Substitutions in an antibody Fv against a dehydrogenase-like protein

Target sequence: MGNLQHVGPVGAGHAMKALNNYVSAAGLLASFQALATAKDAGISPETFIKVINSSTGRNNTTEVKLEKFVLPETFNSGFALQLMAKDVNIARELIETAGYTTPVTPALAACLDSAVSALGQEADHTALYSYVTDKPDAESLDK

Starting Fv: VH: QVQLLESGAVLARPGTSVKISCKASGFDVSDYAMHWVKQRPGQGLEWIGGNDPNLVLIMYDPKFQGRVTITADTSTSTVFMELSSLRSEDTAVYYCAREQNESLAYWGQGTLVTVSS VL: DIQMTQSPSSLSASVGDRVTITCKASQDIHKYLSWYQQKPEKAPKSLIYYTNNLLDGVPSRFSGSGSGTDYTLTISSLQPEDFATYYCLQFFDVLRTFGGGTKVEIK

The target is a 3-hydroxyisobutyrate dehydrogenase-like NAD-binding domain-containing protein from an Alphaproteobacteria bacterium, possibly just one domain of it. The site includes helical residues such as Lys17, Asn20, Lys68, Leu83, Lys86, Asp87 and Ile90, and a loop spanning Asn76 to Ala80.

Binder residues are marked VH or VL, and unmarked residues belong to the target. Numbering is sequential along each chain. All structures and outcomes here come from a model's predictions, with nothing measured by experiment. Each candidate is made from, and compared with, the best design so far, called the working design.

Problem: VL Tyr49 rests against Leu83, VL Tyr50 against Gln82, Leu83 and Lys86, and VL Val94 against Gly13. What does VL Tyr49Glu + VL Tyr50Arg + VL Val94Glu do?

Solution: Predicted binding is reduced, and the starting design stays. No reliable pose emerges. Putting charges in place of three packing side chains probably costs nonpolar contact, but no single substitution can be blamed.

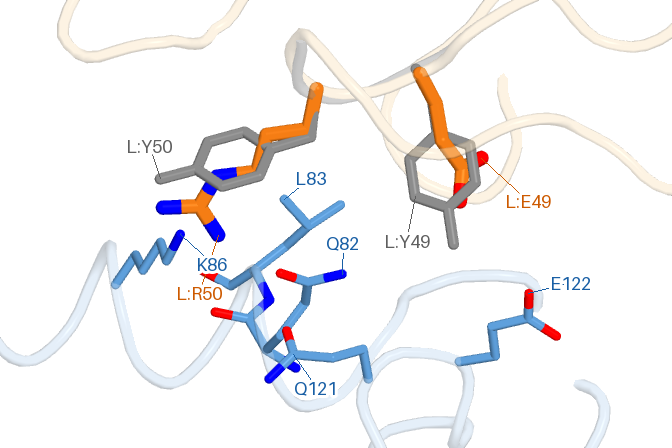
VL Tyr49Glu + VL Tyr50Arg laid onto the earlier pose near Gln82, Leu83 and Lys86, with old side chains gray, new ones orange and target residues blue. In every panel, a dashed line is a polar contact in that particular model; the discussion ignores those that don't recur across predictions.

Problem: VH Glu102 in CDR-H3 forms a salt bridge with Lys17, touches Phe79 and Leu83, and lies near the similarly charged Asp87. VL Tyr32 in CDR-L1 hydrogen-bonds to Asp87 and touches Ile90. How does VH Glu102Tyr + VL Tyr32His fare?

Solution: Predicted affinity is higher, making this the working design. In a shifted pose, VH Tyr102 lies against Lys17, Phe79, Leu83 and Asp87, hydrogen-bonding to the last. VL His32 keeps the Asp87 bond but loses Ile90. Exchanging charge repulsion for a hydrogen bond plausibly helps, though this pair alone cannot assign credit.

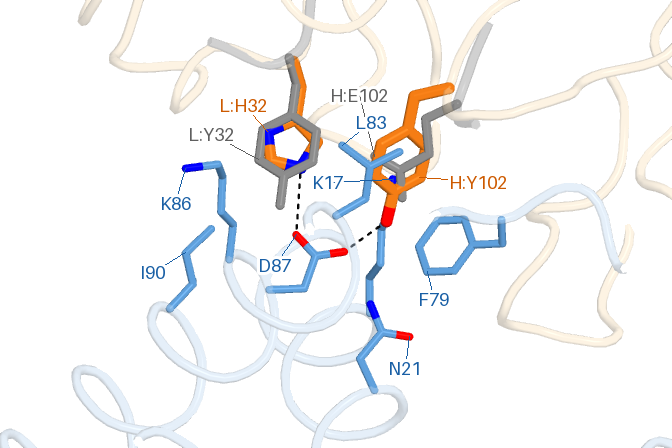
VH Glu102Tyr + VL Tyr32His with Lys17, Phe79, Leu83, Asp87 and Ile90.

Problem: VL Val94 in CDR-L3 now contacts Gly13 and Lys17. What follows from VL Val94Leu?

Solution: Predicted binding is essentially unchanged, so valine stays. Leucine touches only Gly13, while VH Leu55 gains contact with Met16 and VH Met59 loses Leu4. These exchanges may cancel.

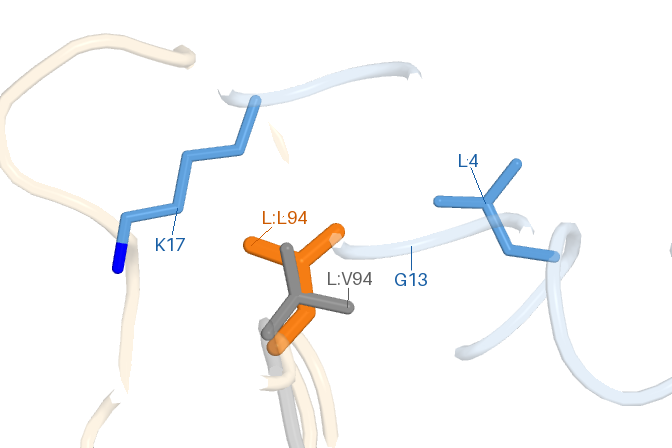
VL Val94Leu with Leu4, Gly13 and Lys17.

Problem: VL Asn53 in CDR-L2 only grazes Gln82. What is the effect of VL Asn53Thr?

Solution: It is predicted to be harmless but brings no gain and is not adopted. Threonine also just brushes Gln82, suggesting that either small polar residue serves.

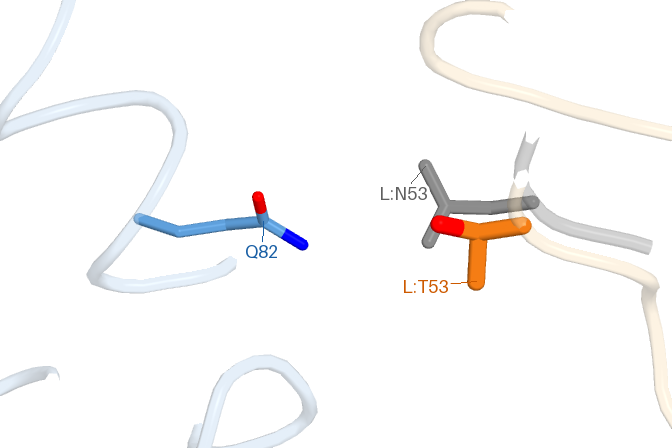
VL Asn53Thr beside Gln82.

Problem: VL His32 hydrogen-bonds to Asp87. How does the reversion VL His32Tyr compare?

Solution: It is expected to help and is carried forward. Tyrosine keeps the bond and regains Ile90, probably because its larger ring reaches both. Elsewhere, VL Tyr49 meets Leu83 and VL Phe92 gains a backbone hydrogen bond to His14, while backbone bonds from VH Asn101 to Gly78 and VL Phe91 to Lys17 disappear. The working design now differs from the start only by VH Glu102Tyr, isolating that substitution as a predicted gain.

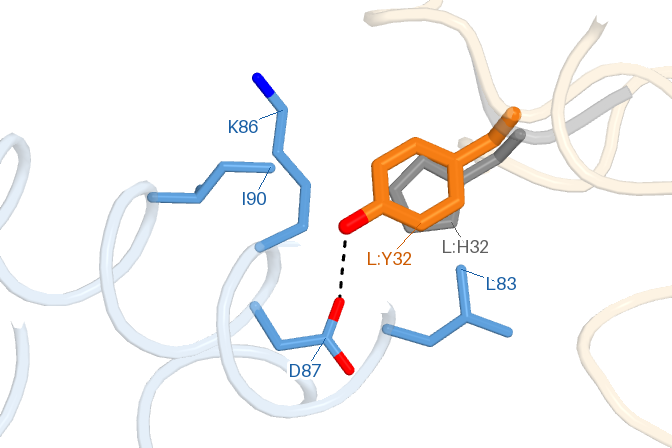
VL His32Tyr with Leu83, Lys86, Asp87 and Ile90.

Problem: VH Gln100 in CDR-H3 sits against Gly78. What happens when VH Gln100Asn shortens it?

Solution: Predicted affinity is about the same, and glutamine stays. Asparagine still touches Gly78, VH Tyr32 settles against Ser77, and VH Asn101 recovers its backbone bond with Gly78. The added contacts bring no evident benefit.

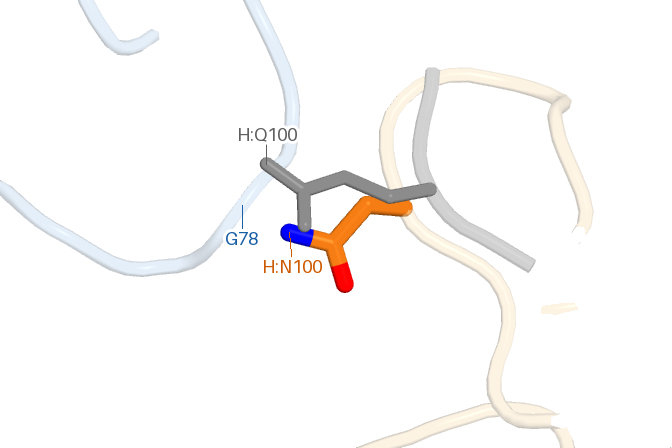
VH Gln100Asn beside Gly78.

Problem: VH Tyr32 in CDR-H1 hydrogen-bonds to the Ser77 backbone, and VH Leu55 in CDR-H2 leans on Lys17 and Asn20. What does VH Tyr32Arg + VH Leu55Ala do?

Solution: The pair is predicted to be harmful and is dropped. Arginine bonds to the backbones of Asn76 and Ser77, but alanine makes no stable contact, and a salt bridge from VH Asp52 to Lys17 disappears. Losses around Lys17 may outweigh gains at the loop, although neither substitution is tested alone.

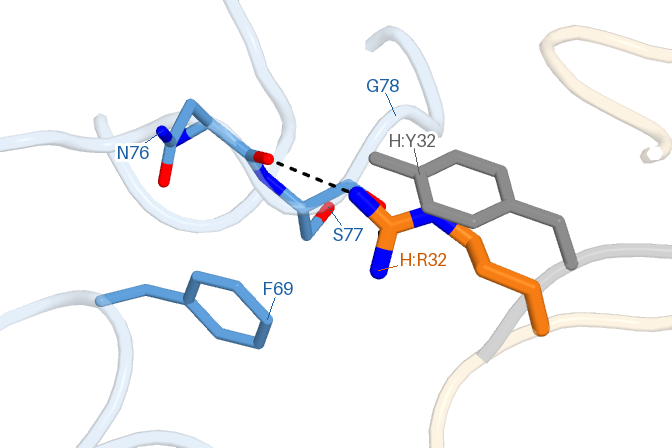
VH Tyr32Arg with Phe69, Asn76, Ser77 and Gly78.

Problem: VH Asp28 in CDR-H1 forms a salt bridge with Lys68, VH Gln100 touches Gly78, and VH Asn101 bonds to the Ala80 backbone and contacts Leu83. How does VH Asp28Glu + VH Gln100Lys + VH Asn101Tyr fare?

Solution: Predicted binding is greatly reduced, and the candidate is discarded. The model cannot place it with confidence. Bulkier CDR-H3 residues may fit poorly against the target loop, but the three effects cannot be separated.

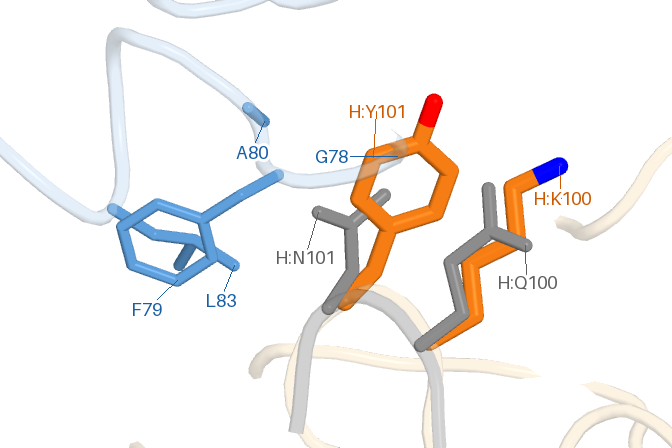
VH Gln100Lys + VH Asn101Tyr laid onto the earlier pose near Gly78, Phe79, Ala80 and Leu83.

Problem: VH Tyr102 contacts Lys17, Phe79, Leu83 and Asp87, with a hydrogen bond to Asp87. What comes of VH Tyr102Trp?

Solution: Predicted affinity is lower, so tyrosine remains. Tryptophan touches the same residues without the hydrogen bond, and the bridge from VH Asp52 to Lys17 is lost. The tyrosine hydroxyl appears to supply something a larger ring cannot.

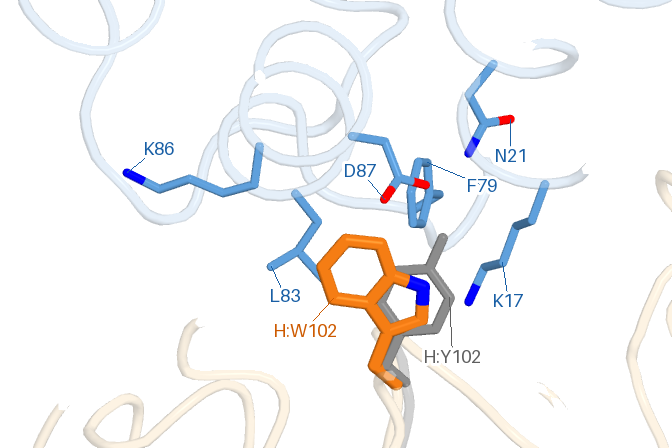
VH Tyr102Trp with Lys17, Phe79, Leu83 and Asp87.

Problem: VH Asp52 in CDR-H2 makes a salt bridge with Lys17. What is expected of VH Asp52Asn?

Solution: It is expected to hurt badly and is rejected. No dependable pose is found. Because asparagine is nearly the same size but neutral, losing the negative charge near Lys17 is the likely cause.

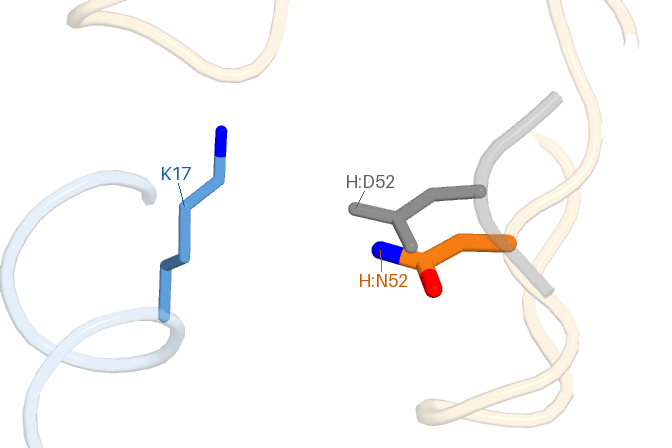
VH Asp52Asn beside Lys17.

Problem: VL His30 in CDR-L1 makes glancing contact with Ile90. How does VL His30Leu compare?

Solution: Predicted binding is about unchanged, and histidine stays. Leucine fits more closely against Ile90, and VH Tyr32 adds packing with Ser77. Extra nonpolar contact here seems to matter little.

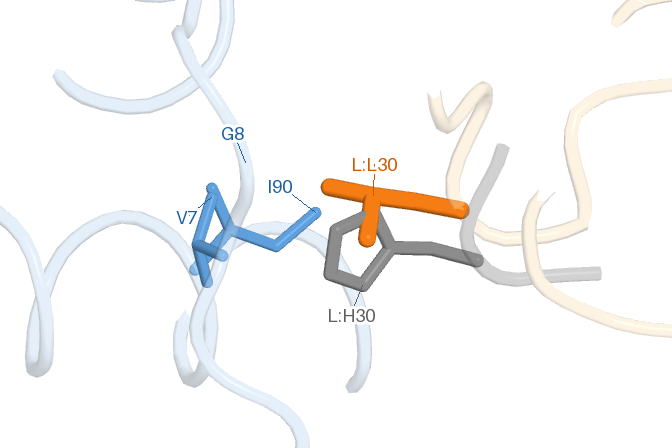
VL His30Leu with Val7, Gly8 and Ile90.

Problem: VH Asn101, framework residue VL Tyr49 and CDR-L2 residue VL Tyr50 all touch Leu83. The first also bonds to the Ala80 backbone, and the last reaches Lys86. What does VH Asn101Gly + VL Tyr49Leu + VL Tyr50Trp do?

Solution: Predicted affinity is far lower, and the working design stands. Without a trustworthy pose, the new contacts are unknown. Reshaping three neighbors of Leu83 at once plausibly spoils the fit around it.

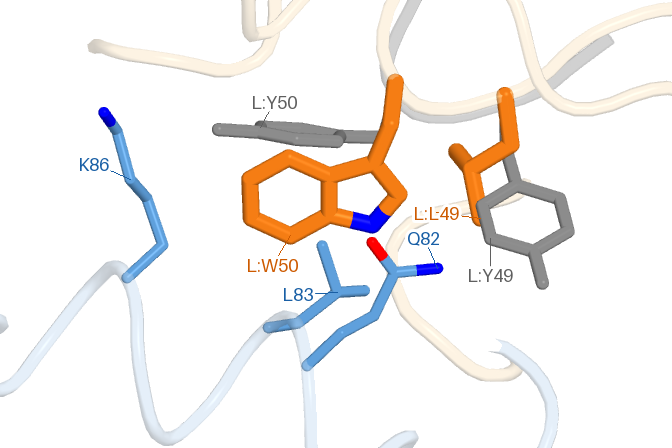
VL Tyr49Leu + VL Tyr50Trp laid onto the earlier pose near Gln82, Leu83 and Lys86.

Problem: VH Asn54 in CDR-H2 skims Asn20, while VH Tyr102 bonds to Asp87 amid Lys17, Phe79 and Leu83. What follows from VH Asn54Trp + VH Tyr102Phe?

Solution: The pair is predicted to be very harmful and is not kept. Its placement is uncertain. Phenylalanine lacks the hydroxyl that bonds to Asp87, and tryptophan adds considerable bulk, so either or both could be responsible.

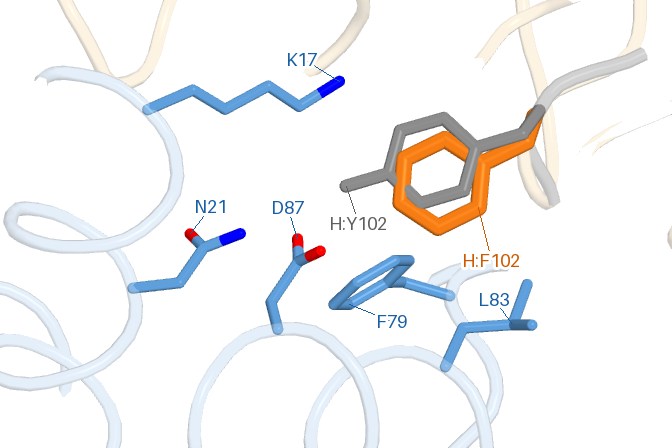
VH Tyr102Phe with Lys17, Asn21, Phe79, Leu83 and Asp87.

Problem: VH Leu55 contacts Lys17 and Asn20, and VH Tyr102 spans Lys17, Phe79, Leu83 and Asp87. How does VH Leu55Phe + VH Tyr102Ile fare?

Solution: Predicted binding is sharply reduced, so neither is adopted. No convincing complex is modelled. Isoleucine offers neither ring nor hydroxyl, consistent with a preference for tyrosine, though the larger VH Phe55 may contribute.

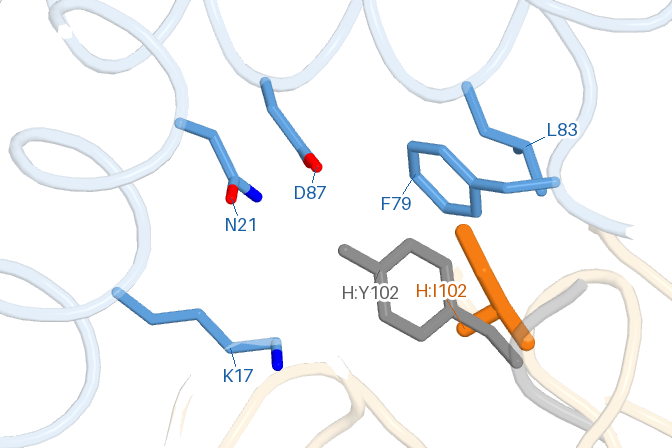
VH Tyr102Ile laid onto the earlier pose near Lys17, Phe79, Leu83 and Asp87.

Problem: VH Gln100 touches Gly78, VL Asn53 now hydrogen-bonds to Gln82, and VL Val94 touches Gly13. What is the effect of VH Gln100Asn + VL Asn53Thr + VL Val94Leu?

Solution: Predicted binding is improved, and all three enter the working design. Each new residue keeps its predecessor's contact. VH Asn101 regains its backbone bond with Gly78 and VL Tyr50 reaches Gln82, although VL Asp56 approaches the similarly charged Glu122. Each substitution is neutral alone (the VL ones on an earlier working design), so small benefits may add up, but the contacts do not settle why.

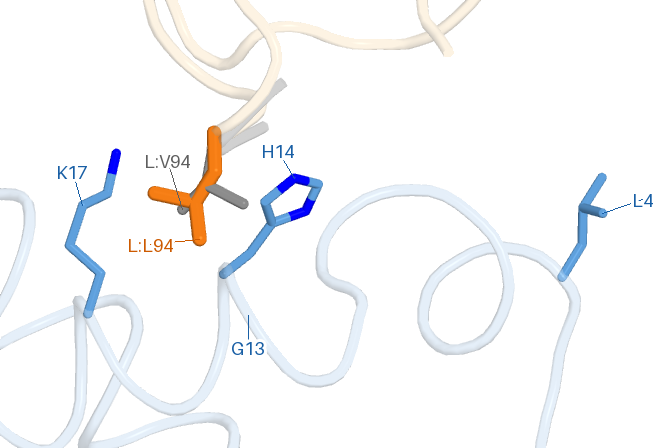
VL Val94Leu with Leu4, Gly13, His14 and Lys17.

Problem: VL Arg96 in CDR-L3 lies near Lys17, another positive residue. What comes of VL Arg96Pro?

Solution: It is expected neither to help nor to hurt, and arginine stays. Proline has no lasting target contact, while VL Leu94 reaches Lys17. The repulsion may be weak, or proline may carry an offsetting cost.

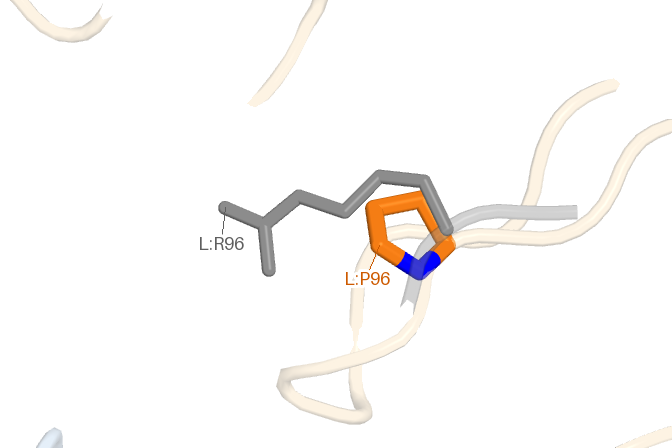
VL Arg96Pro, with no target residue near enough to be drawn.

Problem: VL Tyr32 bonds to Asp87 and lies against Lys86 and Ile90, while VL Phe91 in CDR-L3 has no consistent target contact. What does VL Tyr32Arg + VL Phe91Gly do?

Solution: Predicted affinity is much lower, and the candidate is set aside. Arginine forms a salt bridge with Asp87, but the ring's packing is gone and the pose moves. VL Tyr49 loses Leu83 and VL Thr53 loses Gln82, while VH Leu57 meets Val7. The bridge may be a poor trade for that packing, or glycine may remove internal support for the loops.

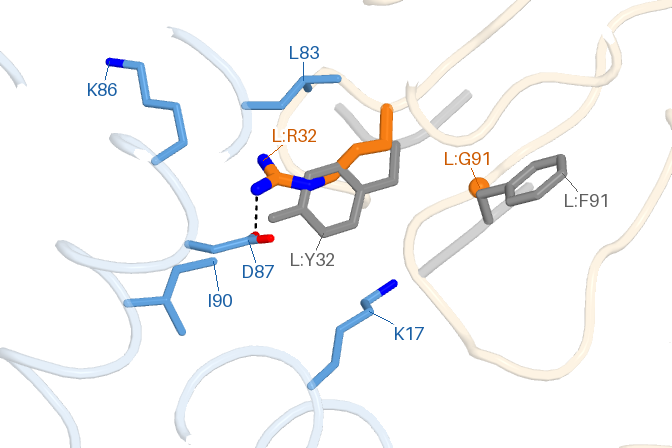
VL Tyr32Arg + VL Phe91Gly with Lys17, Leu83, Lys86, Asp87 and Ile90.

The best design overall carries VH Gln100Asn + VH Glu102Tyr + VL Asn53Thr + VL Val94Leu. Its predicted binding is greatly improved over the start, and its interface is modelled with confidence.

Final Fv: VH: QVQLLESGAVLARPGTSVKISCKASGFDVSDYAMHWVKQRPGQGLEWIGGNDPNLVLIMYDPKFQGRVTITADTSTSTVFMELSSLRSEDTAVYYCARENNYSLAYWGQGTLVTVSS VL: DIQMTQSPSSLSASVGDRVTITCKASQDIHKYLSWYQQKPEKAPKSLIYYTNTLLDGVPSRFSGSGSGTDYTLTISSLQPEDFATYYCLQFFDLLRTFGGGTKVEIK

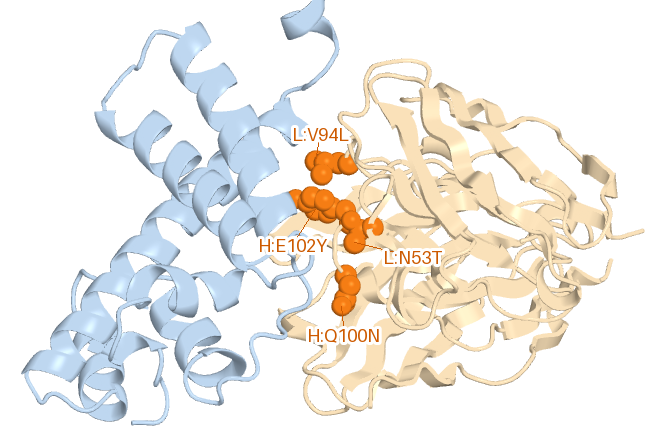
The whole final complex, with the target pale blue, the binder pale orange and side chains that differ from the start as orange spheres.

Against this target, the predictions most clearly favor tyrosine at VH 102. In the final model, its ring rests against Phe79 and Leu83 while it hydrogen-bonds to Asn21 and Asp87. Glutamate and tryptophan both do less well there. Tyrosine is also preferred to histidine at VL 32, where it combines an Asp87 bond with packing against Lys86 and Ile90.

Around these, the predictions favor keeping VH Asn101 along the target loop's backbone, VL Tyr49 and VL Tyr50 against Leu83, and VH Leu55 against Lys17 and Asn20, though that evidence comes from combined substitutions. Acidic side chains suit VH 28 and VH 31, which pair with Lys68. Aspartate is strongly preferred to asparagine at VH 52, even though its Lys17 bridge is not among the final model's contacts.

Conservative substitutions at VH 100, VL 53 and VL 94 are predicted to be harmless singly and helpful together. The predictions argue against neutralizing VH Asp52, exchanging interface tyrosines for charged residues, or remodelling several neighbors of Leu83 at once.